# Designing a minibinder for a bacterial DUF2132 protein

The site on this bacterial DUF2132 domain-containing protein posed a mixed chemical problem. Tryptophans and valines lay among charged and polar side chains on a mostly helical surface, so a binder had to cover nonpolar patches while leaving their neighbors either water or a polar partner.

Target sequence: MNEEQTGEEQTSEEQNNDPLHGVTLKNMVTYLVDCYGWDKLGDWTRIRCFMINPTLNSSLKFLRRTPWARAKVEDLYVVTKWNQQHKAKRGGRSRSESSS

Starting binder, 94 residues: SEAEIRRRVKRIARFLIKHAESEKDKKLFEELERMADSPEPDLILFFHINFSRKVERLAELSGELVREAEEVYRYLLRRARRRMREAAAAAAAQ

A model of the two together, with the target as the first chain:
């Protein structure tokens, strides 16, 4: 099954298929704060800039300089977005809707 | 496989129930056990939130449990990313 090991040593490059394609860090943090609030976001990620006097600007500064924290935010964003999309489809809102 | 991942989640939850220090934690872990049969978007969100808050406690109880929980989490996260990539690709094809 994994017999094709012809060149995995190449640097892992994210294709345009990245689910975060076109999503800015600002958009991610804004969305998460809207969904959960600063308190839950801090509690769940354990990132201090969300727990102590959080603002959007201070959070963006920290996340841009801190890859491990950014990765946590990106992971939470992906999981939250997928959950919200799943709930929307189950809400029955598109029972007669034409897809766009 | 997905069936294996759901079995692992149940095993993790049952271990946590057995070692719960409070009724609140016990109820939370009982909910995790039930969530093992839920749709994956609900399962991974619940697992992510509660596992993140309890990782240090889990490590004190069992290093093996932490490794198992991390494997489950990584699998579910990879599936979440794959599903979102597929949705983006489908939208672009429209």
């Amino acid at each position: 099954m994994n017999e094709e090991q012809t060149g995995e040593e190449q640097t892992s490059e994210e294709q345009n298929n990245d689910p975060l394609h076109g999503v800015t860090l600002k958009n991610m943090v804004t969305y998460l704060v809207d969904c959960y609030g600063w308190d839950k976001l801090g509690d769940w990620t354990r990132i201090r800039c969300f727990m102590i006097n959080p603002t959007l600007n201070s959070s963006l500064k920290f996340l841009r300089r801190t890859p491990w924290a950014r990765a946590k935010v990106e992971d939470l964003y992906v999981v939250t977005k997928w959950n919200q999309q799943h709930k929307a489809k189950r809400g029955g809102r598109s029972r007669s809707e034409s897809s766009s | 496989s997905e069936a294996e991942i759901r079995r692992r989640v149940k095993r993790i939850a049952r271990f946590l129930i057995k070692h719960a220090e409070s009724e609140k934690d016990k109820k939370l872990f009982e909910e995790l056990e039930r969530m093992a049969d839920s749709p994956e978007p609900d399962l991974i969100l619940f697992f992510h939130i509660n596992f993140s808050r309890k990782v240090e406690r889990l490590a004190e109880l069992s290093g093996e449990l932490v490794r198992e929980a991390e494997e489950v989490y990584r699998y579910l996260l990879r599936r979440a990313r794959r599903r979102m990539r597929e949705a983006a690709a489908a939208a672009a094809a429209q």

The binder met the target mainly through its third and fourth helices. Structures and outcomes were computed rather than measured, with each swap judged by how a predictive model scored the interface. Each round modified the reference, meaning the best design so far, and only swaps that produced a new reference were carried forward.

## The surface around target Trp82

Round 1 combined P39A in a loop, I49T in helix 3 and A80Q in helix 4, and predicted affinity was lower. The original residues had rested against target His86, Trp44 and Trp82, respectively. The variant could not be placed reliably, so its contacts offered no explanation.

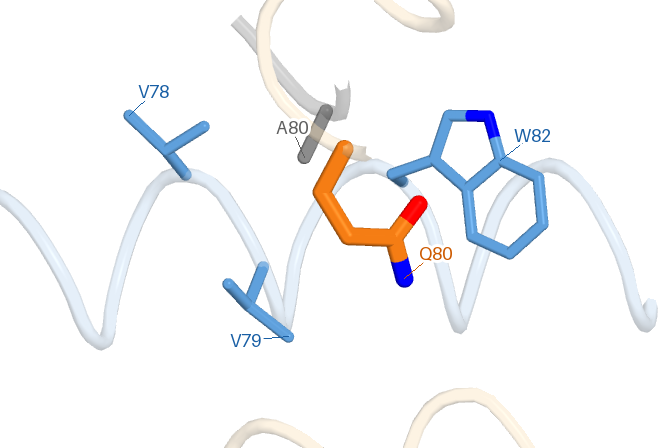
A80Q near target Val78, Val79 and Trp82, with the old side chain gray, the new one orange and target residues blue. Each close-up shows one of several predicted models, with close polar atoms joined by dashes; the text goes by what most predictions agree on, which may be fewer bonds.

In round 2, P41G in helix 3 and Y73K in helix 4 left the score essentially unchanged, and the reference stood. Glycine kept the backbone hydrogen bond to target Asn83 but lost proline's packing against Trp82 and His86, which suggested that this packing was dispensable here. The tyrosine had only grazed target Asp75, and lysine found no lasting partner.

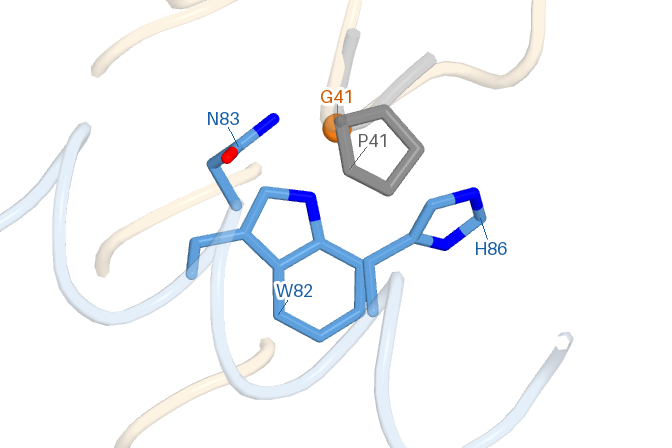
P41G beside target Trp82, Asn83 and His86.

Round 3, with P41V and the helix 4 swap R85Y, underperformed in silico. Binder Arg85 had lain against target loop residues Asp18 and Pro19, so tyrosine removed a positive charge near an acid. No dependable pose emerged to show which swap mattered.

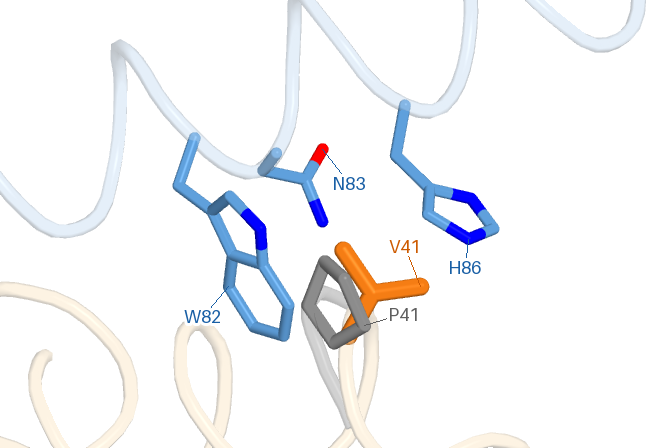
P41V beside target Trp82, Asn83 and His86.

## Target Asp75, Asn83 and their neighbors

Round 4 paired E40L in helix 3 with L77R in helix 4, which was predicted to boost binding and gave a new reference. Binder Leu40 packed against target Trp82 as glutamate had, but with a nonpolar side chain. Binder Arg77 kept leucine's contact with target Asp75 and added a salt bridge, while binder Arg81 gained one to target Asp18. Both swaps plausibly matched their partners' chemistry better.

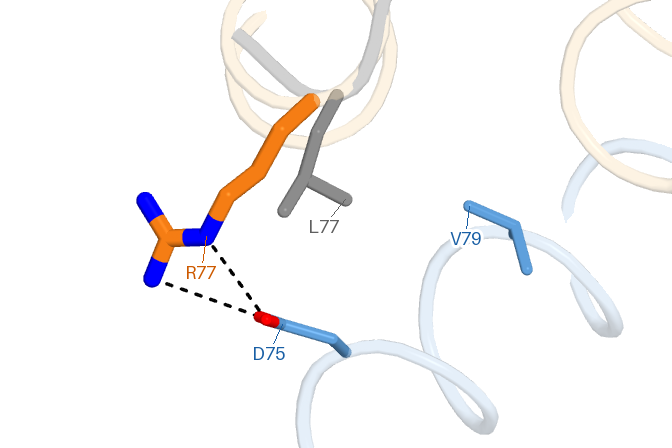
L77R with target Asp75 and Val79.

The helix 3 swaps of round 5, D42I and L45I, were far inferior by the score. Binder Asp42 had hydrogen-bonded to target Asn83 and formed a salt bridge with Arg90, roles that an isoleucine side chain cannot fill. Binder Leu45 had also touched Asn83. Lost polar pairing was a possible cause, though the variant's placement was too uncertain to check.

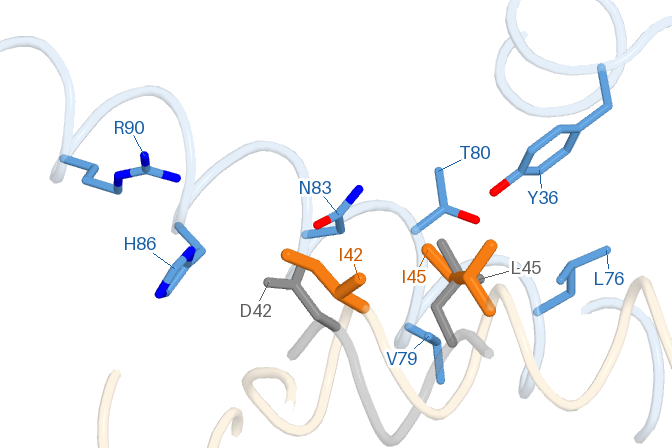
D42I and L45I amid target residues including Val79, Asn83 and Arg90.

Round 6 made R53E in helix 3 and R77V and M84I in helix 4, a set expected to reduce affinity. The arginines' salt bridges to target Asp43 and Asp75 disappeared, which probably contributed. At binder position 84, isoleucine reached target Trp82 but gave up methionine's contacts with target Tyr77 and Val78.

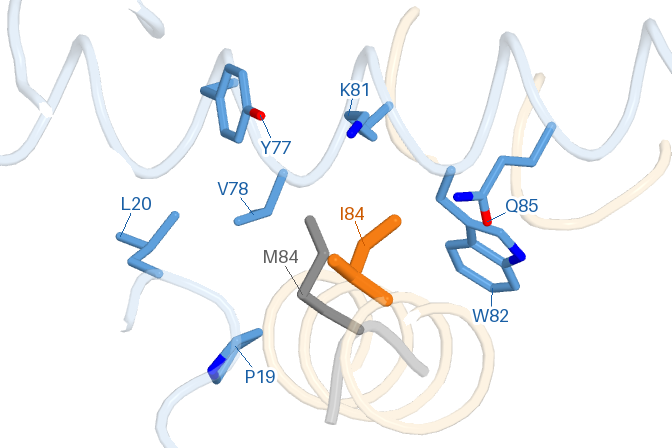
M84I among target Pro19, Tyr77, Val78, Lys81 and Trp82.

## Binder helix 3 across target Val79

I44S, alone in round 7, outperformed the reference in silico and replaced it. Isoleucine had touched target Val79 and Trp82, whereas serine touched only Trp82, and binder Ala80 now met Val79. The smaller side chain may have let the helices settle differently, but the contacts did not clearly explain the gain.

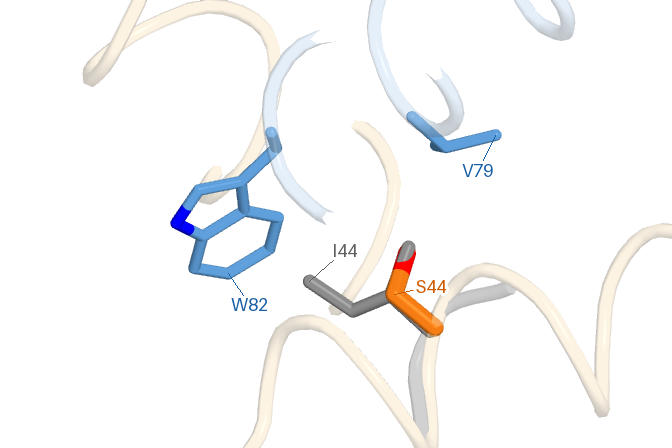
I44S next to target Val79 and Trp82.

Round 8 introduced D42E, L45F and H48I; predicted affinity was higher, and all were kept. Where leucine had met only target Asn83, binder Phe45 also spread over target Tyr36, Val79 and Thr80. Binder Glu42 hydrogen-bonded to target His86 in place of aspartate's links to Asn83 and Arg90. Binder Ile48 kept histidine's contact with Val79 but left target Asp75. The ring's broad coverage was a likely contributor, although it was never tested alone.

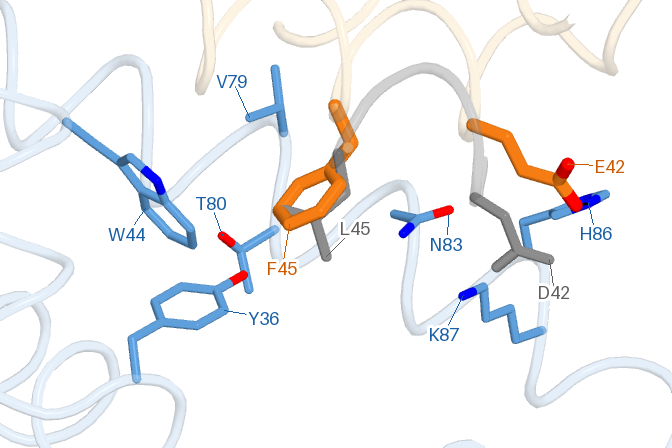
L45F and D42E with target Tyr36, Val79, Thr80, Asn83 and His86.

## From target Pro19 to His86

In round 9, A80F, R83Q and M84E, all in helix 4, were predicted to diminish binding sharply. Phenylalanine extended alanine's contact with target Trp82 to Asp75, Val78 and Val79, and glutamine stayed on Trp82 as arginine had. Binder Glu84 lost target Tyr77 and Lys81 and put a charge against nonpolar Pro19 and Val78. Crowding by the ring or burial of the acid could have outweighed the added contacts.

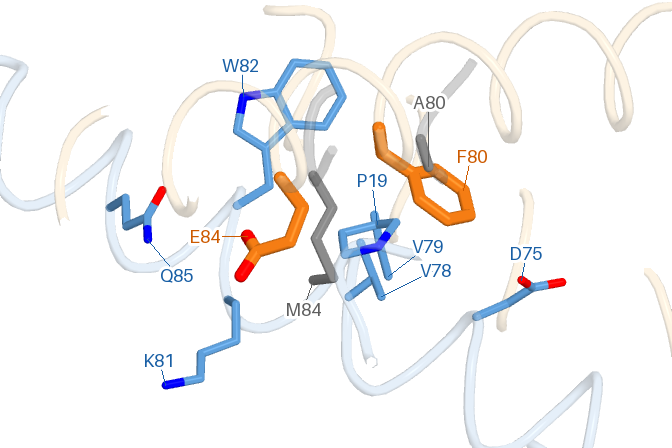
M84E and A80F facing target Pro19, Val78, Val79 and Trp82.

Round 10 tried E42T and Y73I, and predicted affinity was much lower. Threonine lost glutamate's hydrogen bond to target His86 and only brushed the surface. Binder Tyr73, which by now hydrogen-bonded to target Asp75, gave way to an isoleucine with no stable contact. Either polar loss may have mattered, as may binder Phe45 slipping off target Val79 and Thr80.

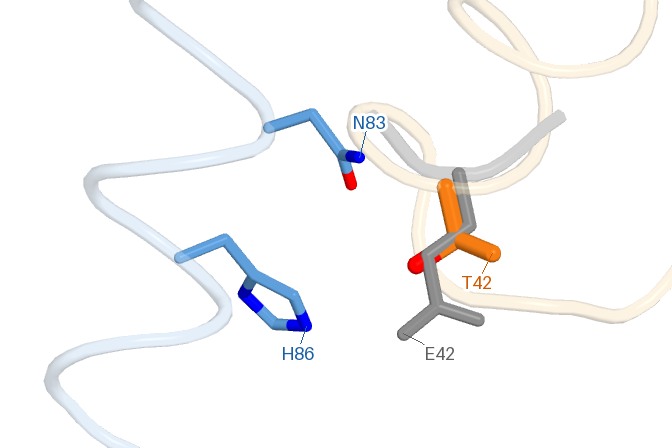
E42T near target Asn83 and His86.

R83G and M84L made round 11 superior by the score, and it became the reference. Glycine largely surrendered arginine's contact with target Trp82. Leucine picked up that ring, left target Tyr77, and retained Pro19, Val78 and Lys81, while binder Phe45 gained target Trp44. A compact aliphatic side chain appeared to suit binder position 84, though glycine's share was unknown.

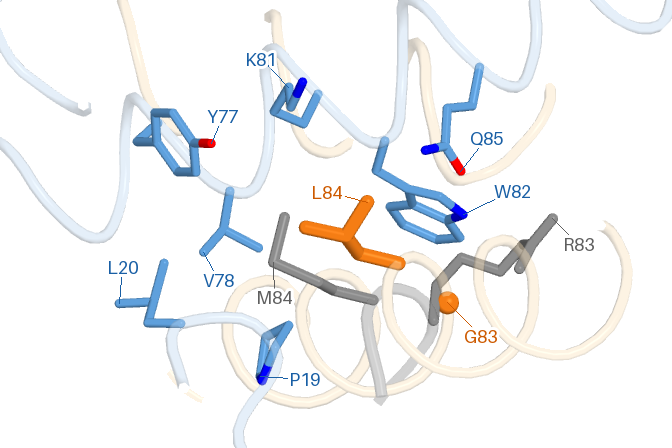
M84L and R83G with target Pro19, Val78, Lys81 and Trp82.

Round 12, P41T with L84F, underperformed in silico. Threonine preserved proline's contacts with target Trp82 and His86. Phenylalanine traded Trp82 for target Tyr77, and binder Arg81 lost its salt bridge to target Asp75, hinting that the larger ring had shifted helix 4.

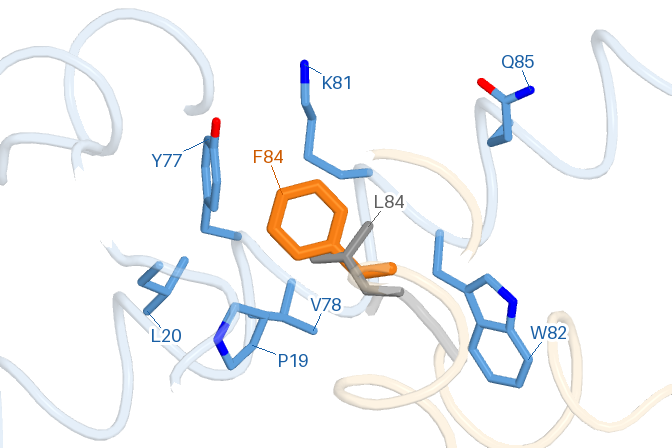
L84F among target Pro19, Tyr77, Val78 and Trp82.

Round 13 brought F46A in helix 3 and A88Q in helix 4, which were expected to enhance affinity and were adopted. Binder position 46 had no persistent target contact in either form. Unlike the alanine it replaced, binder Gln88 reached target Pro19 and hydrogen-bonded to its backbone. Farther away, binder Lys24 gained a salt bridge to target Asp43 and binder Ser52 a hydrogen bond to the target Trp44 backbone, so the benefit may have been partly indirect.

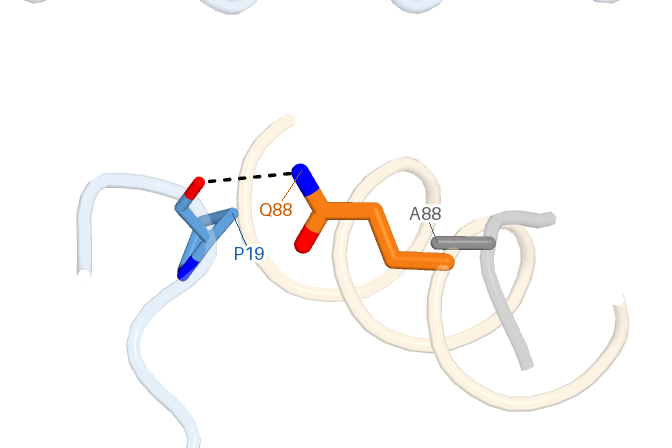
A88Q beside target Pro19.

With I49F, A80W and L84Y, round 14 was far inferior by the score. Tryptophan added contacts with target Asp75 and Val78, and tyrosine added target Gln85. However, phenylalanine lost isoleucine's contact with target Leu76, and binder Arg53 lost its packing on target Asp43 and Trp44 and its backbone hydrogen bond. The combined bulk may have pried that end of the interface loose.

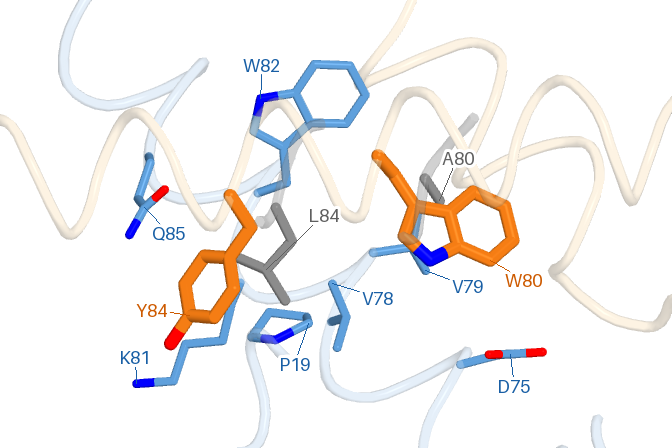
L84Y and A80W against target Asp75, Val78, Trp82 and Gln85.

## The polar margins

Round 15 used E42R and S44M, a pair expected to reduce affinity greatly. Binder Glu42 had engaged target Asn83, His86 and Arg90, whereas arginine merely skimmed Asn83, perhaps repelled by Arg90. Methionine packed against target Val79, which serine had scarcely reached, but it restored bulk where a smaller residue had earlier been favored.

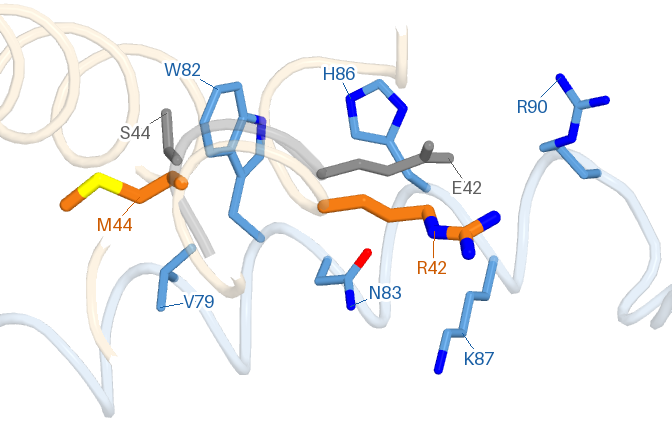
E42R and S44M with target Val79, Asn83, His86 and Arg90.

Q88E in round 16 made no appreciable difference to predicted affinity and was not kept. Glutamate, lacking the amide's donor group, lost the hydrogen bond to the target Pro19 backbone and most of the packing there. That contact therefore seemed to contribute little, which cautioned against crediting round 13 to binder Gln88 alone.

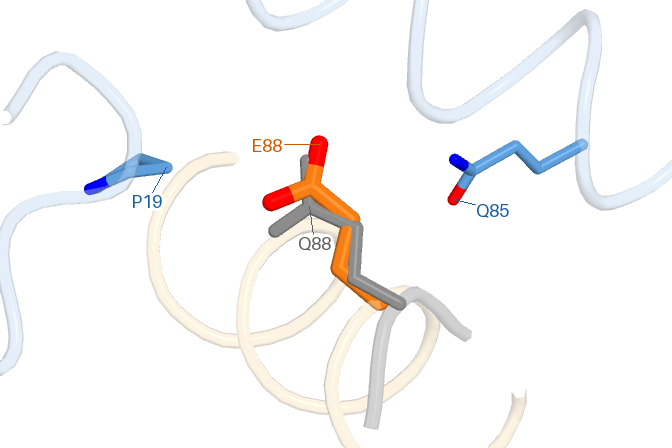
Q88E near target Pro19 and Gln85.

In round 17, I48S and R53T were predicted to diminish binding. Serine still touched target Val79, but threonine lost arginine's salt bridge to target Asp43 and its hold on Trp44, only grazing Arg46. Binder Lys24, Ile49 and Ser52 also lost contacts, consistent with the long, basic arginine having steadied this edge.

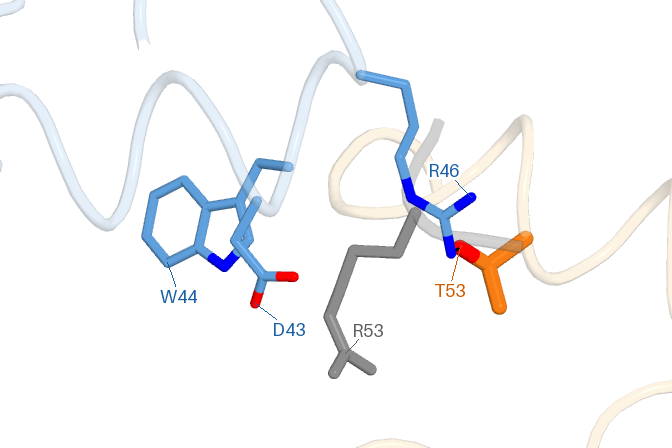
R53T with target Asp43, Trp44 and Arg46.

## The interface as a whole

The best design came from round 13 and carried E40L, D42E, I44S, L45F, F46A, H48I, L77R, R83G, M84L and A88Q. It was far superior to the start by the score, and its interface was modelled with confidence.

Final sequence: SEAEIRRRVKRIARFLIKHAESEKDKKLFEELERMADSPLPELSFAFIINFSRKVERLAELSGELVREAEEVYRYLRRRARRGLREAQAAAAAQ

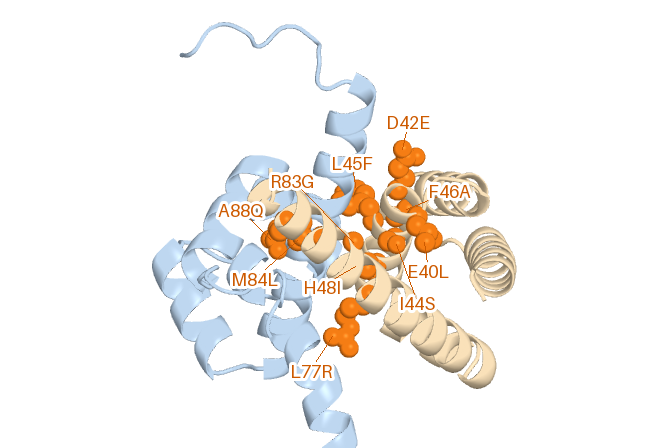
The final complex, with the target pale blue, the binder pale orange and side chains that differ from the start as orange spheres.

The predictions favored a nonpolar center of carefully sized side chains. On the binder, that meant aromatic Phe45 spanning target Tyr36, Trp44 and Val79, aliphatic Ile48 and Ile49 beside it, and Leu40 and Leu84 against target Trp82. Small residues were preferred at binder positions 44 and 80.

Around that center they favored complementary polar groups: an acid at binder position 42 facing target His86 and Arg90, binder Arg53 at target Asp43, and binder Tyr73, Arg77 and Arg81 around target Asp75.

Designs fared worse when they removed that acid or Arg53, enlarged binder Ala80, or put an aromatic, acidic or β-branched residue at binder position 84. Those warnings all came from combined swaps, so individual blame remained an inference, but adding contacts through sheer bulk was not a dependable route to higher predicted affinity.